# Antibody substitutions at a basic, aromatic site on a GIY-YIG protein

The site on this bacterial GIY-YIG domain-containing protein poses a mixed chemical problem. Its largely helical surface is crowded with arginines and lysines, interspersed with tryptophans and tyrosines. An antibody must accommodate flexible, well-hydrated positive charges alongside rigid aromatic rings.

Target sequence: MKLMKIFYVYILASKKDGFLYTGLTSDLPKRIWEHKEGVAEGHTKSYSIKRLVYYEIHDTFEQAEIREKRIKRWRREWKDRLVEERNPEWNDLYSEICK

Starting antibody Fv: VH: EVQLVESGGGLVQPGGSLRLSCAASGFDFSDFWMNWVRQAPGKGLEWVGEILDELDDYTTHYAESVKGRFTISRDDSKNSLYLQMNSLKTEDTAVYYCARDVRPSLSYNDDDYIDDPWGQGTTVTVSS VL: DIVMTQTPLSLSVTPGQPASISCKSSQSLLGYGDNALLNWVLQKPGQSPQRLIYDVSNRDSGVPDRFSGSGSGTDFTLKISRVEAEDVGVYYCMQVGLVTTFGQGTKLEIK

Predicted starting complex, target first:
Amino acid sequence: MKLMKIFYVYILASKKDGFLYTGLTSDLPKRIWEHKEGVAEGHTKSYSIKRLVYYEIHDTFEQAEIREKRIKRWRREWKDRLVEERNPEWNDLYSEICK
Amino acid sequence: EVQLVESGGGLVQPGGSLRLSCAASGFDFSDFWMNWVRQAPGKGLEWVGEILDELDDYTTHYAESVKGRFTISRDDSKNSLYLQMNSLKTEDTAVYYCARDVRPSLSYNDDDYIDDPWGQGTTVTVSS
Amino acid sequence: DIVMTQTPLSLSVTPGQPASISCKSSQSLLGYGDNALLNWVLQKPGQSPQRLIYDVSNRDSGVPDRFSGSGSGTDFTLKISRVEAEDVGVYYCMQVGLVTTFGQGTKLEIK
Repeated sequence: MKLMKIFYVYILASKKDGFLYTGLTSDLPKRIWEHKEGVAEGHTKSYSIKRLVYYEIHDTFEQAEIREKRIKRWRREWKDRLVEERNPEWNDLYSEICK
Repeated sequence: EVQLVESGGGLVQPGGSLRLSCAASGFDFSDFWMNWVRQAPGKGLEWVGEILDELDDYTTHYAESVKGRFTISRDDSKNSLYLQMNSLKTEDTAVYYCARDVRPSLSYNDDDYIDDPWGQGTTVTVSS
Repeated sequence: DIVMTQTPLSLSVTPGQPASISCKSSQSLLGYGDNALLNWVLQKPGQSPQRLIYDVSNRDSGVPDRFSGSGSGTDFTLKISRVEAEDVGVYYCMQVGLVTTFGQGTKLEIK
């Protein structure tokens, strides 16, 4: 039985040294598909921010929301280090989450 | 060169309404999150709330003391931030500041986070 | 909401002497590694507040190096190595989260 209490905080990139977008969702595969197909609103569409480079799991919406807002405020160097801890090559993780 | 100028303060009776404005200049206003902060006479600073940018759907967050009574909005075409205050109480008497917050991480360069300017404030007095 | 508690609430310091202000949060202020979204704001007499320190320990442009910030988790400190007359005012710690909260303020005076 799948748990209905999982929330994802994720980071999209246009490319390694490009633009970053931090988001929150309860359905990561669907949300990333929306970004890739251009049906997501805002600057991610305008800047082609579609590569999933990082995600993490939280048990509650409140914890995920606090985390997302904090990451959005971080300096770029901190975001880069967070991504590179598990994804040093900045690979697109989309195929990984769809399995 | 970066300027934030609040206006719209004044004297109002309890239960009344007032709308504050903040005119921004000298920066790309639409790229930034914005805050309202207030200071009651002789008291400390109190965060009132924030409004995010278009990428984050102009989402708002409020301090519990004002939730349901105050509404923050913005008009990016006019470089303006607004605070609609309804059901005013005497404890809402304060100087109200607008303040620039972060530029969300769509930009490669984060240097714009070094300066976090505040306006000069506008005074709201709620008294019968 | 995260409660920020400052001590002391008032300081009277002889010029040239050090000062230290403590700020404690009711919850851990998580950032990357040991860092946190914890700022210090100074309001000089008759002026609007201005940010002094951001992200625990980083001085804003034009802030003298006699000011330093430190701390992690729930315990944060602002130090002034040698207090000068222009340092008078009220110092607030400020945490940034889903909601933002300030400490009560610490009034610094010269005796």

All structures and binding effects described here are model predictions, and experiments might give different answers. Heavy- and light-chain residues carry the prefixes H: and L:, target residues carry none, and numbering runs sequentially along each chain. Each round modifies the running best, initially the starting Fv, and is compared with it.

## Round 1: L:L37P

L:L37, in CDR-L1, rests against R73 and W78. With proline in its place, predicted binding is essentially unchanged, and leucine stays. Proline makes no lasting target contact, and the salt bridge from L:D55 to R75 also disappears. The contacts do not explain why these losses cost so little.

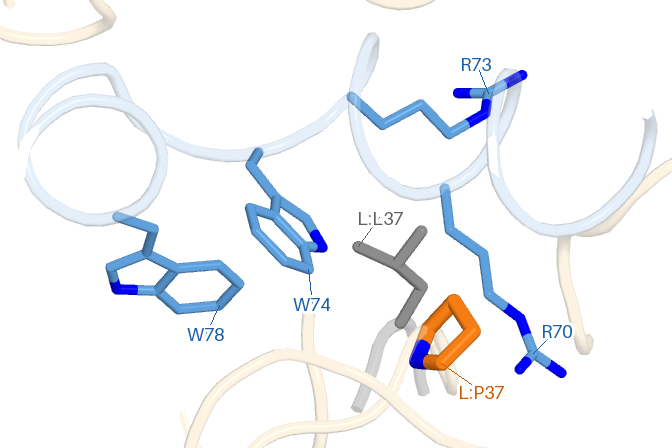
L:L37P beside R70, R73, W74 and W78, with the old side chain in gray, the new one in orange and target residues in blue. Only one of the repeated predictions is pictured each time, with dashes for its possible hydrogen bonds; the text follows the consensus of the predictions, so the two can differ.

## Round 2: L:L37D

Aspartate replaces the same leucine next to R73 and W78. Predicted affinity is about the same, so the substitution is not kept. L:D37 forms a salt bridge with R73 but leaves W78, suggesting a roughly even trade of nonpolar contact for charge pairing.

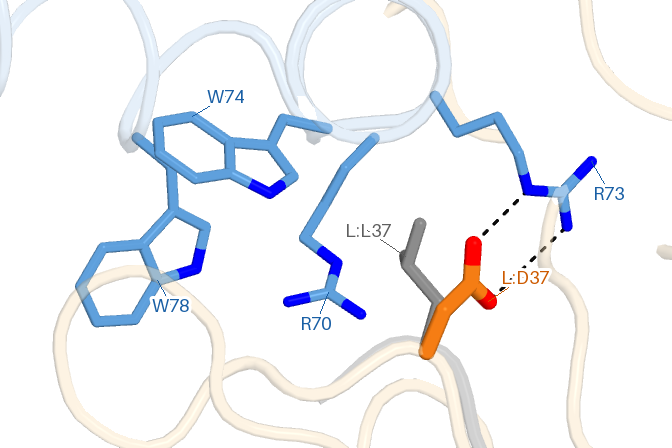
L:L37D with target residues R70, R73, W74 and W78.

## Round 3: H:L106F

In CDR-H3, H:L106 contacts H43 and is exchanged for phenylalanine. The substitution is computed to be neutral and is set aside. The ring lies against F19 instead of H43, and one contact may simply compensate for the other.

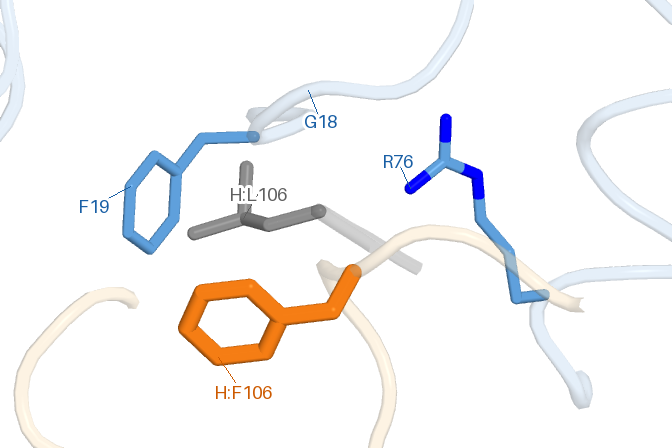
H:L106F near G18, F19 and R76, with the old binder superimposed on the new pose.

## Round 4: H:V102I

Isoleucine adds a carbon to H:V102, a CDR-H3 residue touching R73. Predicted affinity holds level, and valine remains. Isoleucine still meets R73, but the H:E50–R73 and L:D55–R75 salt bridges are lost, as is the contact of L:Y32 with L82. The interface appears to tolerate some rearrangement.

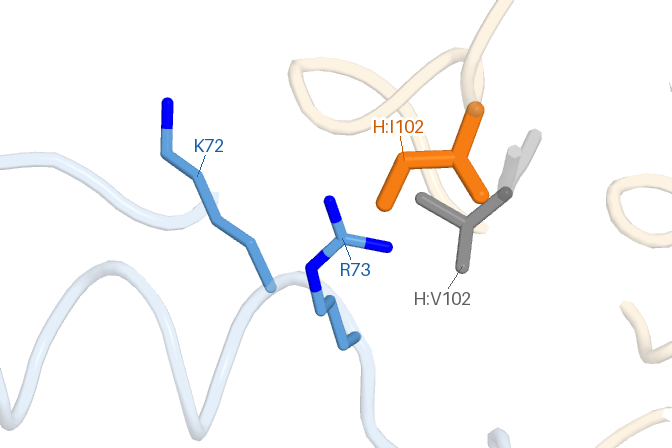
H:V102I next to K72 and R73.

## Round 5: H:D56I/H:P104W

H:D56 in CDR-H2, which forms a salt bridge with K72, becomes isoleucine, while H:P104 in CDR-H3, which only grazes that lysine, becomes tryptophan. Predicted affinity is far lower, and both substitutions are discarded.

The complex cannot be modelled reliably, so the new contacts are unknown. Removing a charge partner for K72 or replacing a loop-constraining proline with a bulky residue could each be responsible, and this pair does not separate them.

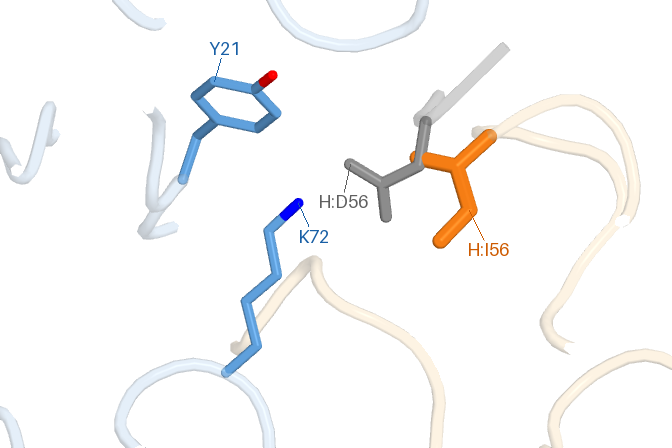
H:D56I with target residues Y21 and K72.

## Round 6: H:L55W/L:V99D

Tryptophan replaces H:L55, which sits against Y21 and H43 from CDR-H2, and aspartate replaces L:V99, a CDR-L3 residue without a persistent target contact. Predicted binding is improved, making this variant the running best.

H:W55 touches Y21, H43 and Y47, and L:D99 forms a salt bridge with K69, while L:V96 loses contact with R73. Either the broader aromatic contact or the added charge pair could account for the gain on this evidence alone.

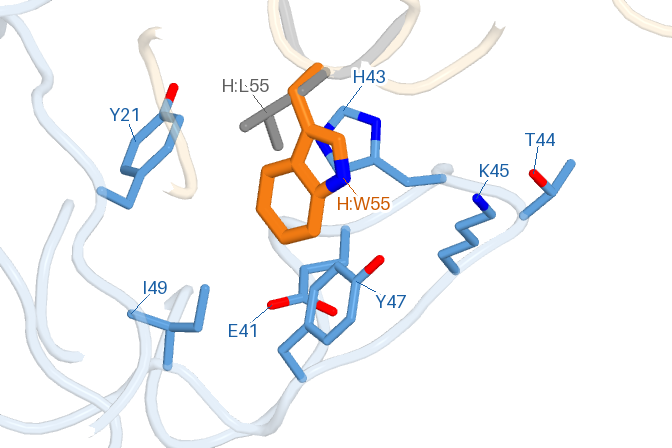
H:L55W among target residues including Y21, H43, T44, Y47 and I49.

## Round 7: L:G31D

L:G31 in CDR-L1, in marginal contact with W74 and W78, is changed to aspartate. The substitution is computed to be unfavorable, and glycine is retained.

The aspartate forms a salt bridge with R67, contacts R70 and W74, and hydrogen-bonds to W74. Elsewhere, L:V96 regains R73 and L:L98 loses its packing with K69. The new interactions may not repay the cost of stripping water from a carboxylate or of restricting a flexible loop.

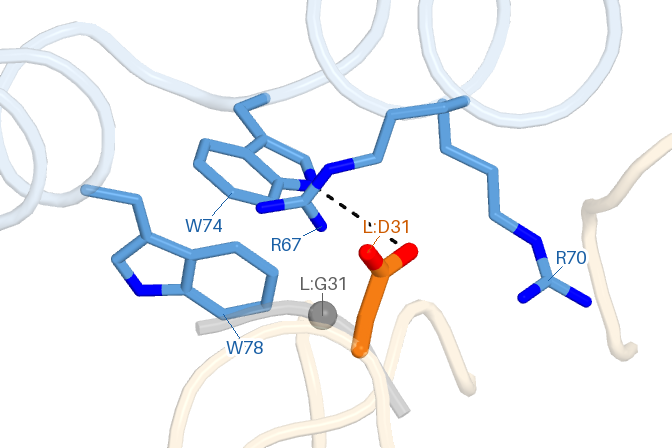
L:G31D with R67, R70, W74 and W78.

## Round 8: L:S28N

Asparagine is substituted for L:S28, a CDR-L1 residue that just brushes R70. Predicted binding shows no clear change, so serine stays. A backbone hydrogen bond now links L:N28 to R70, and L:L30 also reaches that arginine, while L:L37 loses W74. These small adjustments seem to balance.

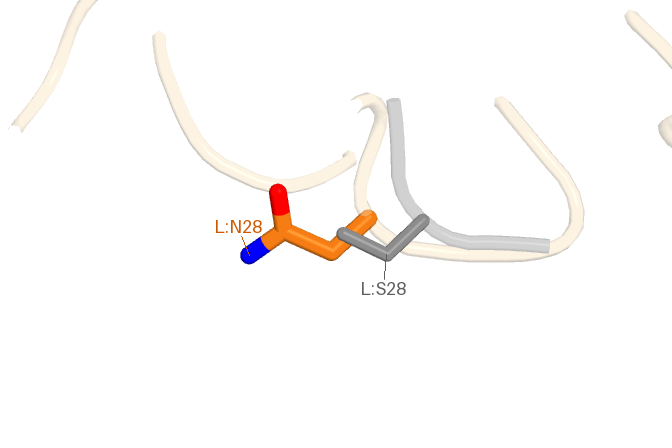
L:S28N, with no target residue near enough to be drawn.

## Round 9: L:Y32K

L:Y32 in CDR-L1 nestles among W74, W78, R81 and L82 and hydrogen-bonds to E85. With lysine here, predicted affinity is lower, and the variant is dropped. L:K32 gives up this whole patch, making only a backbone hydrogen bond to R67. A flexible cation is probably a poor replacement for a ring that covers nonpolar surface on an already positive target.

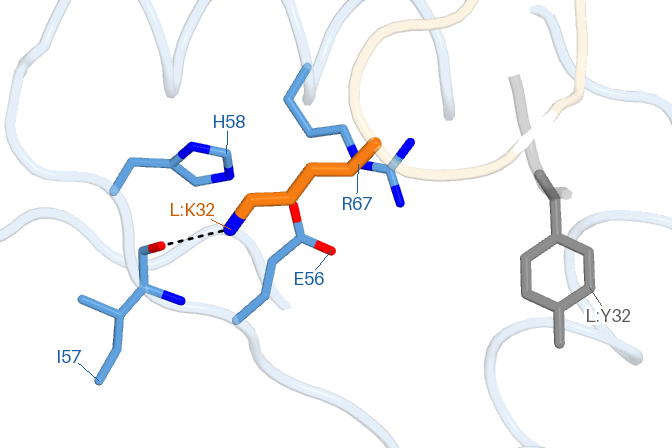
L:Y32K near target residues E56, I57, H58 and R67, with the old binder superimposed on the new pose.

## Round 10: H:W55L

H:W55, which contacts Y21, H43 and Y47, returns to leucine while L:D99 stays in place. Predicted affinity is higher, and this design becomes the running best.

Leucine keeps those partners and also reaches T44 and I49, suggesting that the smaller, branched side chain fits the patch more closely. The design now differs from the start only by L:V99D, so the gain in round 6 can be assigned to that substitution.

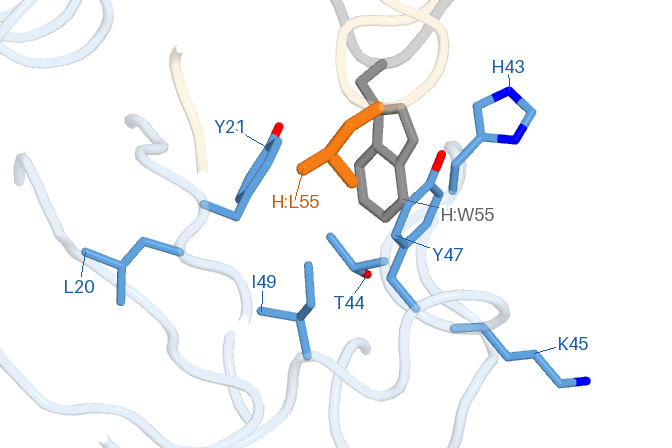
H:W55L among target residues including Y21, H43, T44, Y47 and I49.

## Round 11: L:G97D

Aspartate replaces L:G97, a CDR-L3 residue lightly touching K69, R70 and R73. The substitution is computed to be favorable and joins L:V99D in the running best.

L:D97 lies along R70 and forms a salt bridge with it. L:L30 gains contact with R70 and a backbone hydrogen bond to W74, and L:L98 trades K69 for I66. Pairing with the arginine probably drives the gain, perhaps helped by the settling of neighboring residues.

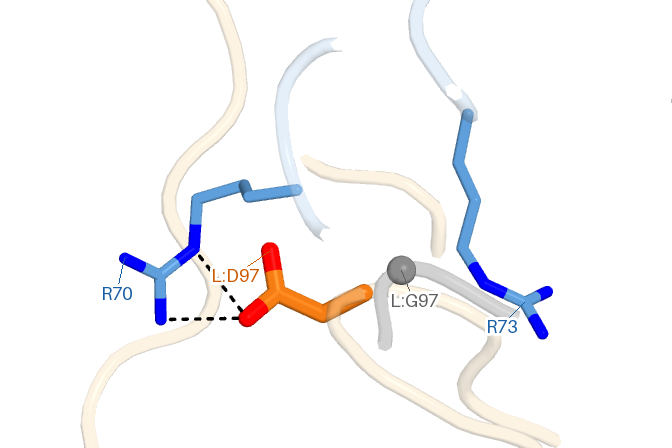
L:G97D beside R70 and R73.

## Round 12: H:V102S

H:V102, still against R73, is changed to the small, polar serine. Predicted binding is effectively unchanged, and valine is kept. Serine hydrogen-bonds to R75 and L:L98 regains K69, which may offset the loss of the H:D101–R73 salt bridge and of the contact between H:L55 and H43. Together with round 4, this suggests a permissive position.

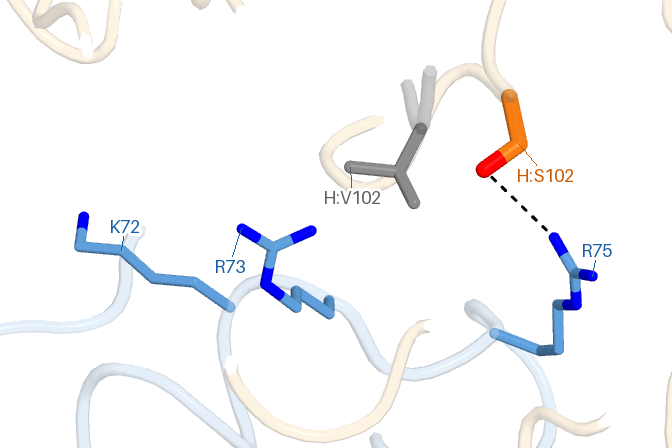
H:V102S with K72, R73 and R75.

## Round 13: H:E54M

In CDR-H2, H:E54 touches H43 and hydrogen-bonds to Y47. Methionine leaves predicted affinity about where it was and is not adopted. It rests against both rings, and H:S105 gains a hydrogen bond to the backbone of target L20. Nonpolar contact apparently serves about as well here as the glutamate's hydrogen bond.

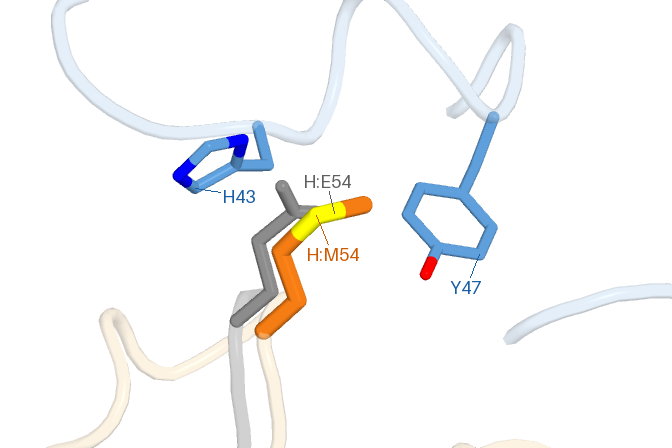
H:E54M next to H43 and Y47.

## Round 14: L:L98V

L:L98 in CDR-L3 contacts I66 and R70 and makes a backbone hydrogen bond to R73. Shortening it to valine is computed to be neutral, and the running best stands. Valine retains only the R70 contact, so the other interactions probably add little net stability.

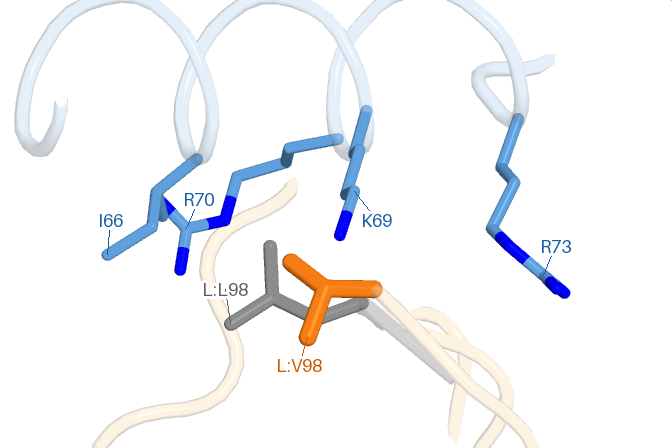
L:L98V with I66, K69, R70 and R73.

## Round 15: L:D55F

Phenylalanine replaces L:D55, the CDR-L2 residue that forms a salt bridge with R75 and touches W78. Predicted binding is sharply reduced, and aspartate stays.

The ring contacts both residues but cannot balance the arginine's charge. L:L37 also loses R73 and W78, and L:L30 loses its hydrogen bond to W74. Because the salt bridge disappears without penalty in rounds 1 and 4, the damage probably involves added bulk or removal of the negative charge itself.

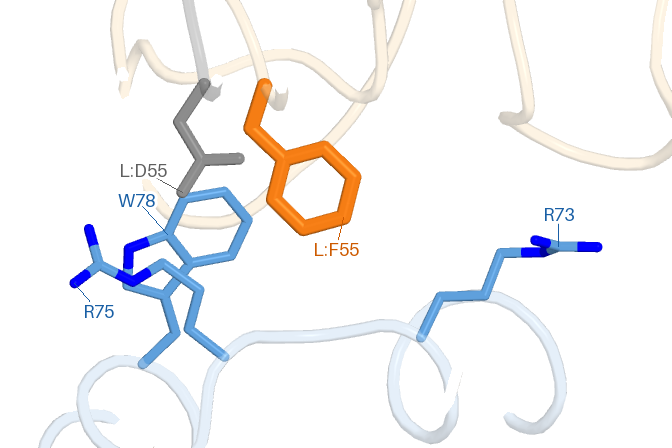
L:D55F beside R73, R75 and W78.

## Round 16: L:L30G/L:L37Y

Within CDR-L1, glycine replaces L:L30, which contacts R70 and makes a backbone hydrogen bond to W74, and tyrosine replaces L:L37, which lies against R73, W74 and W78. The pair is computed to be unfavorable and is not carried forward.

L:G30 only skims R70 and W74. L:Y37 keeps the leucine's partners, adds R75, and hydrogen-bonds to the backbones of R73 and R75. Hydrogen bonding to R73 also shifts from L:L98 to L:V96 and L:T100, and L:Y32 loses its packing with E85. A loosened loop or crowding by the tyrosine could outweigh the new bonds, but neither substitution is tested alone.

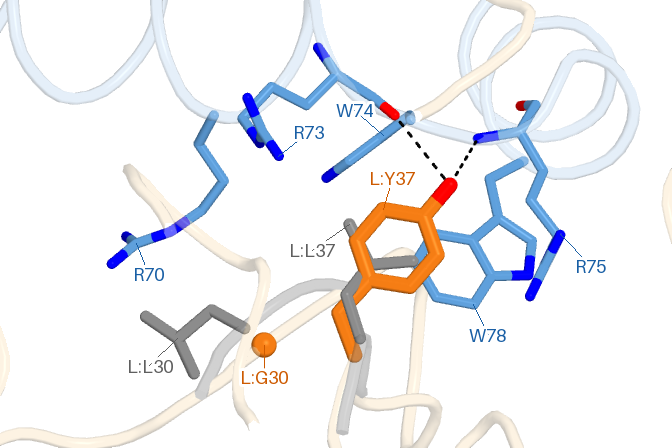
L:L30G/L:L37Y with R70, R73, W74, R75 and W78.

## Round 17: L:Y32W

L:Y32, which spans W74, W78, R81, L82 and E85 and hydrogen-bonds to the glutamate, becomes tryptophan. Predicted affinity is similar, and tyrosine is retained. Tryptophan covers the same residues without the hydrogen bond. Set beside the lysine result, this suggests that aromatic surface matters more here than the hydroxyl group.

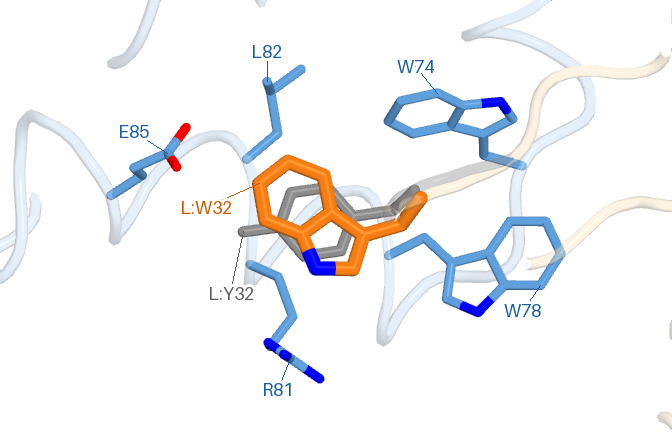
L:Y32W among W74, W78, R81, L82 and E85.

## Round 18: L:D55W

Tryptophan takes the place of L:D55, the charge partner of R75 and neighbor of W78. Predicted affinity is much lower, and the substitution is rejected.

L:W55 touches only R75. Hydrogen bonds from H:E54 to Y47, L:L30 to W74 and L:L98 to R73 are lost, and new contacts with K69 and K72 do not compensate. As with phenylalanine, a large neutral ring seems ill suited to a position that accommodates a small anion.

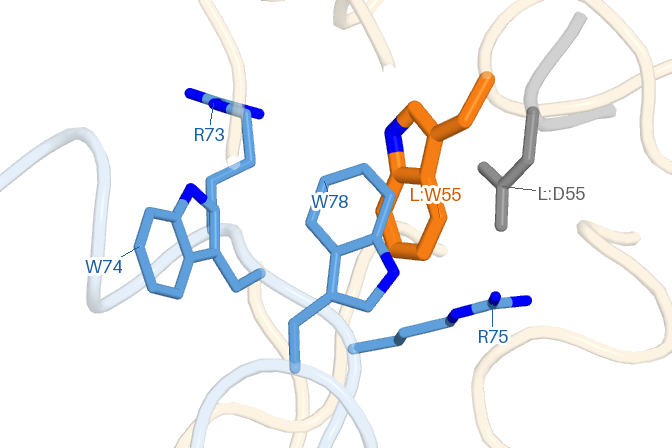
L:D55W with R73, W74, R75 and W78.

## The best design: L:G97D/L:V99D

The overall best is the design from round 11: VH: EVQLVESGGGLVQPGGSLRLSCAASGFDFSDFWMNWVRQAPGKGLEWVGEILDELDDYTTHYAESVKGRFTISRDDSKNSLYLQMNSLKTEDTAVYYCARDVRPSLSYNDDDYIDDPWGQGTTVTVSS VL: DIVMTQTPLSLSVTPGQPASISCKSSQSLLGYGDNALLNWVLQKPGQSPQRLIYDVSNRDSGVPDRFSGSGSGTDFTLKISRVEAEDVGVYYCMQVDLDTTFGQGTKLEIK

It differs from the start only by L:G97D/L:V99D in CDR-L3. Its predicted affinity is far higher, and its interface is modelled with confidence. L:D97 pairs with R70, but the L:D99–K69 salt bridge of round 6 is not among the final contacts, so L:D99 may help through transient pairing or longer-range attraction.

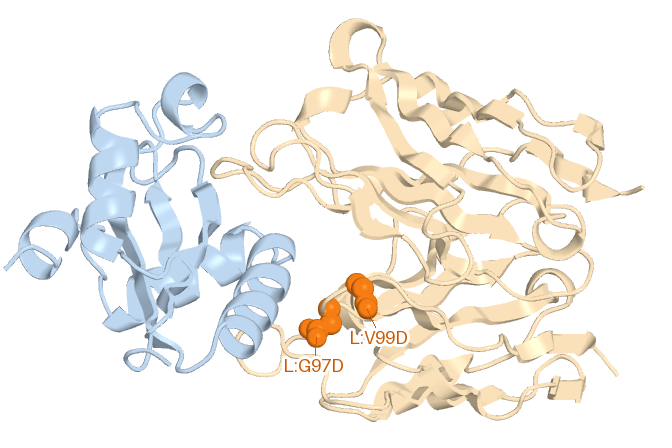
The whole final complex, with the target in pale blue, the binder in pale orange and the side chains of L:G97D/L:V99D as orange spheres.

## What this target wants from a binder

The predictions favor carboxylates placed to meet the basic stretch from K69 to R75. The clearest evidence is for aspartate at L:55 facing R75, at L:97 facing R70, and at L:99. In the modelled complex, H:E50 and H:D101 also pair with R73, and H:D56 with K72, although none of these is substituted on its own.

Around these charges, the predictions favor an aromatic ring at L:32, either tyrosine or tryptophan, over W74 and W78, and leucine rather than tryptophan at H:55 against Y21, H43 and Y47. H:54, H:102, H:106, L:28, L:37 and L:98 tolerate the single substitutions tried, without benefit.

The predictions disfavor large aromatics at L:55, lysine at L:32, aspartate at L:31, and the pairs H:D56I/H:P104W and L:L30G/L:L37Y. An added salt bridge is not sufficient in itself: aspartate gains an arginine partner at L:97, L:37 and L:31, yet predicted binding is improved, unchanged and reduced, respectively. Among the positions tried, extra negative charge is favored in CDR-L3, with the aromatic contact of CDR-L1 left intact.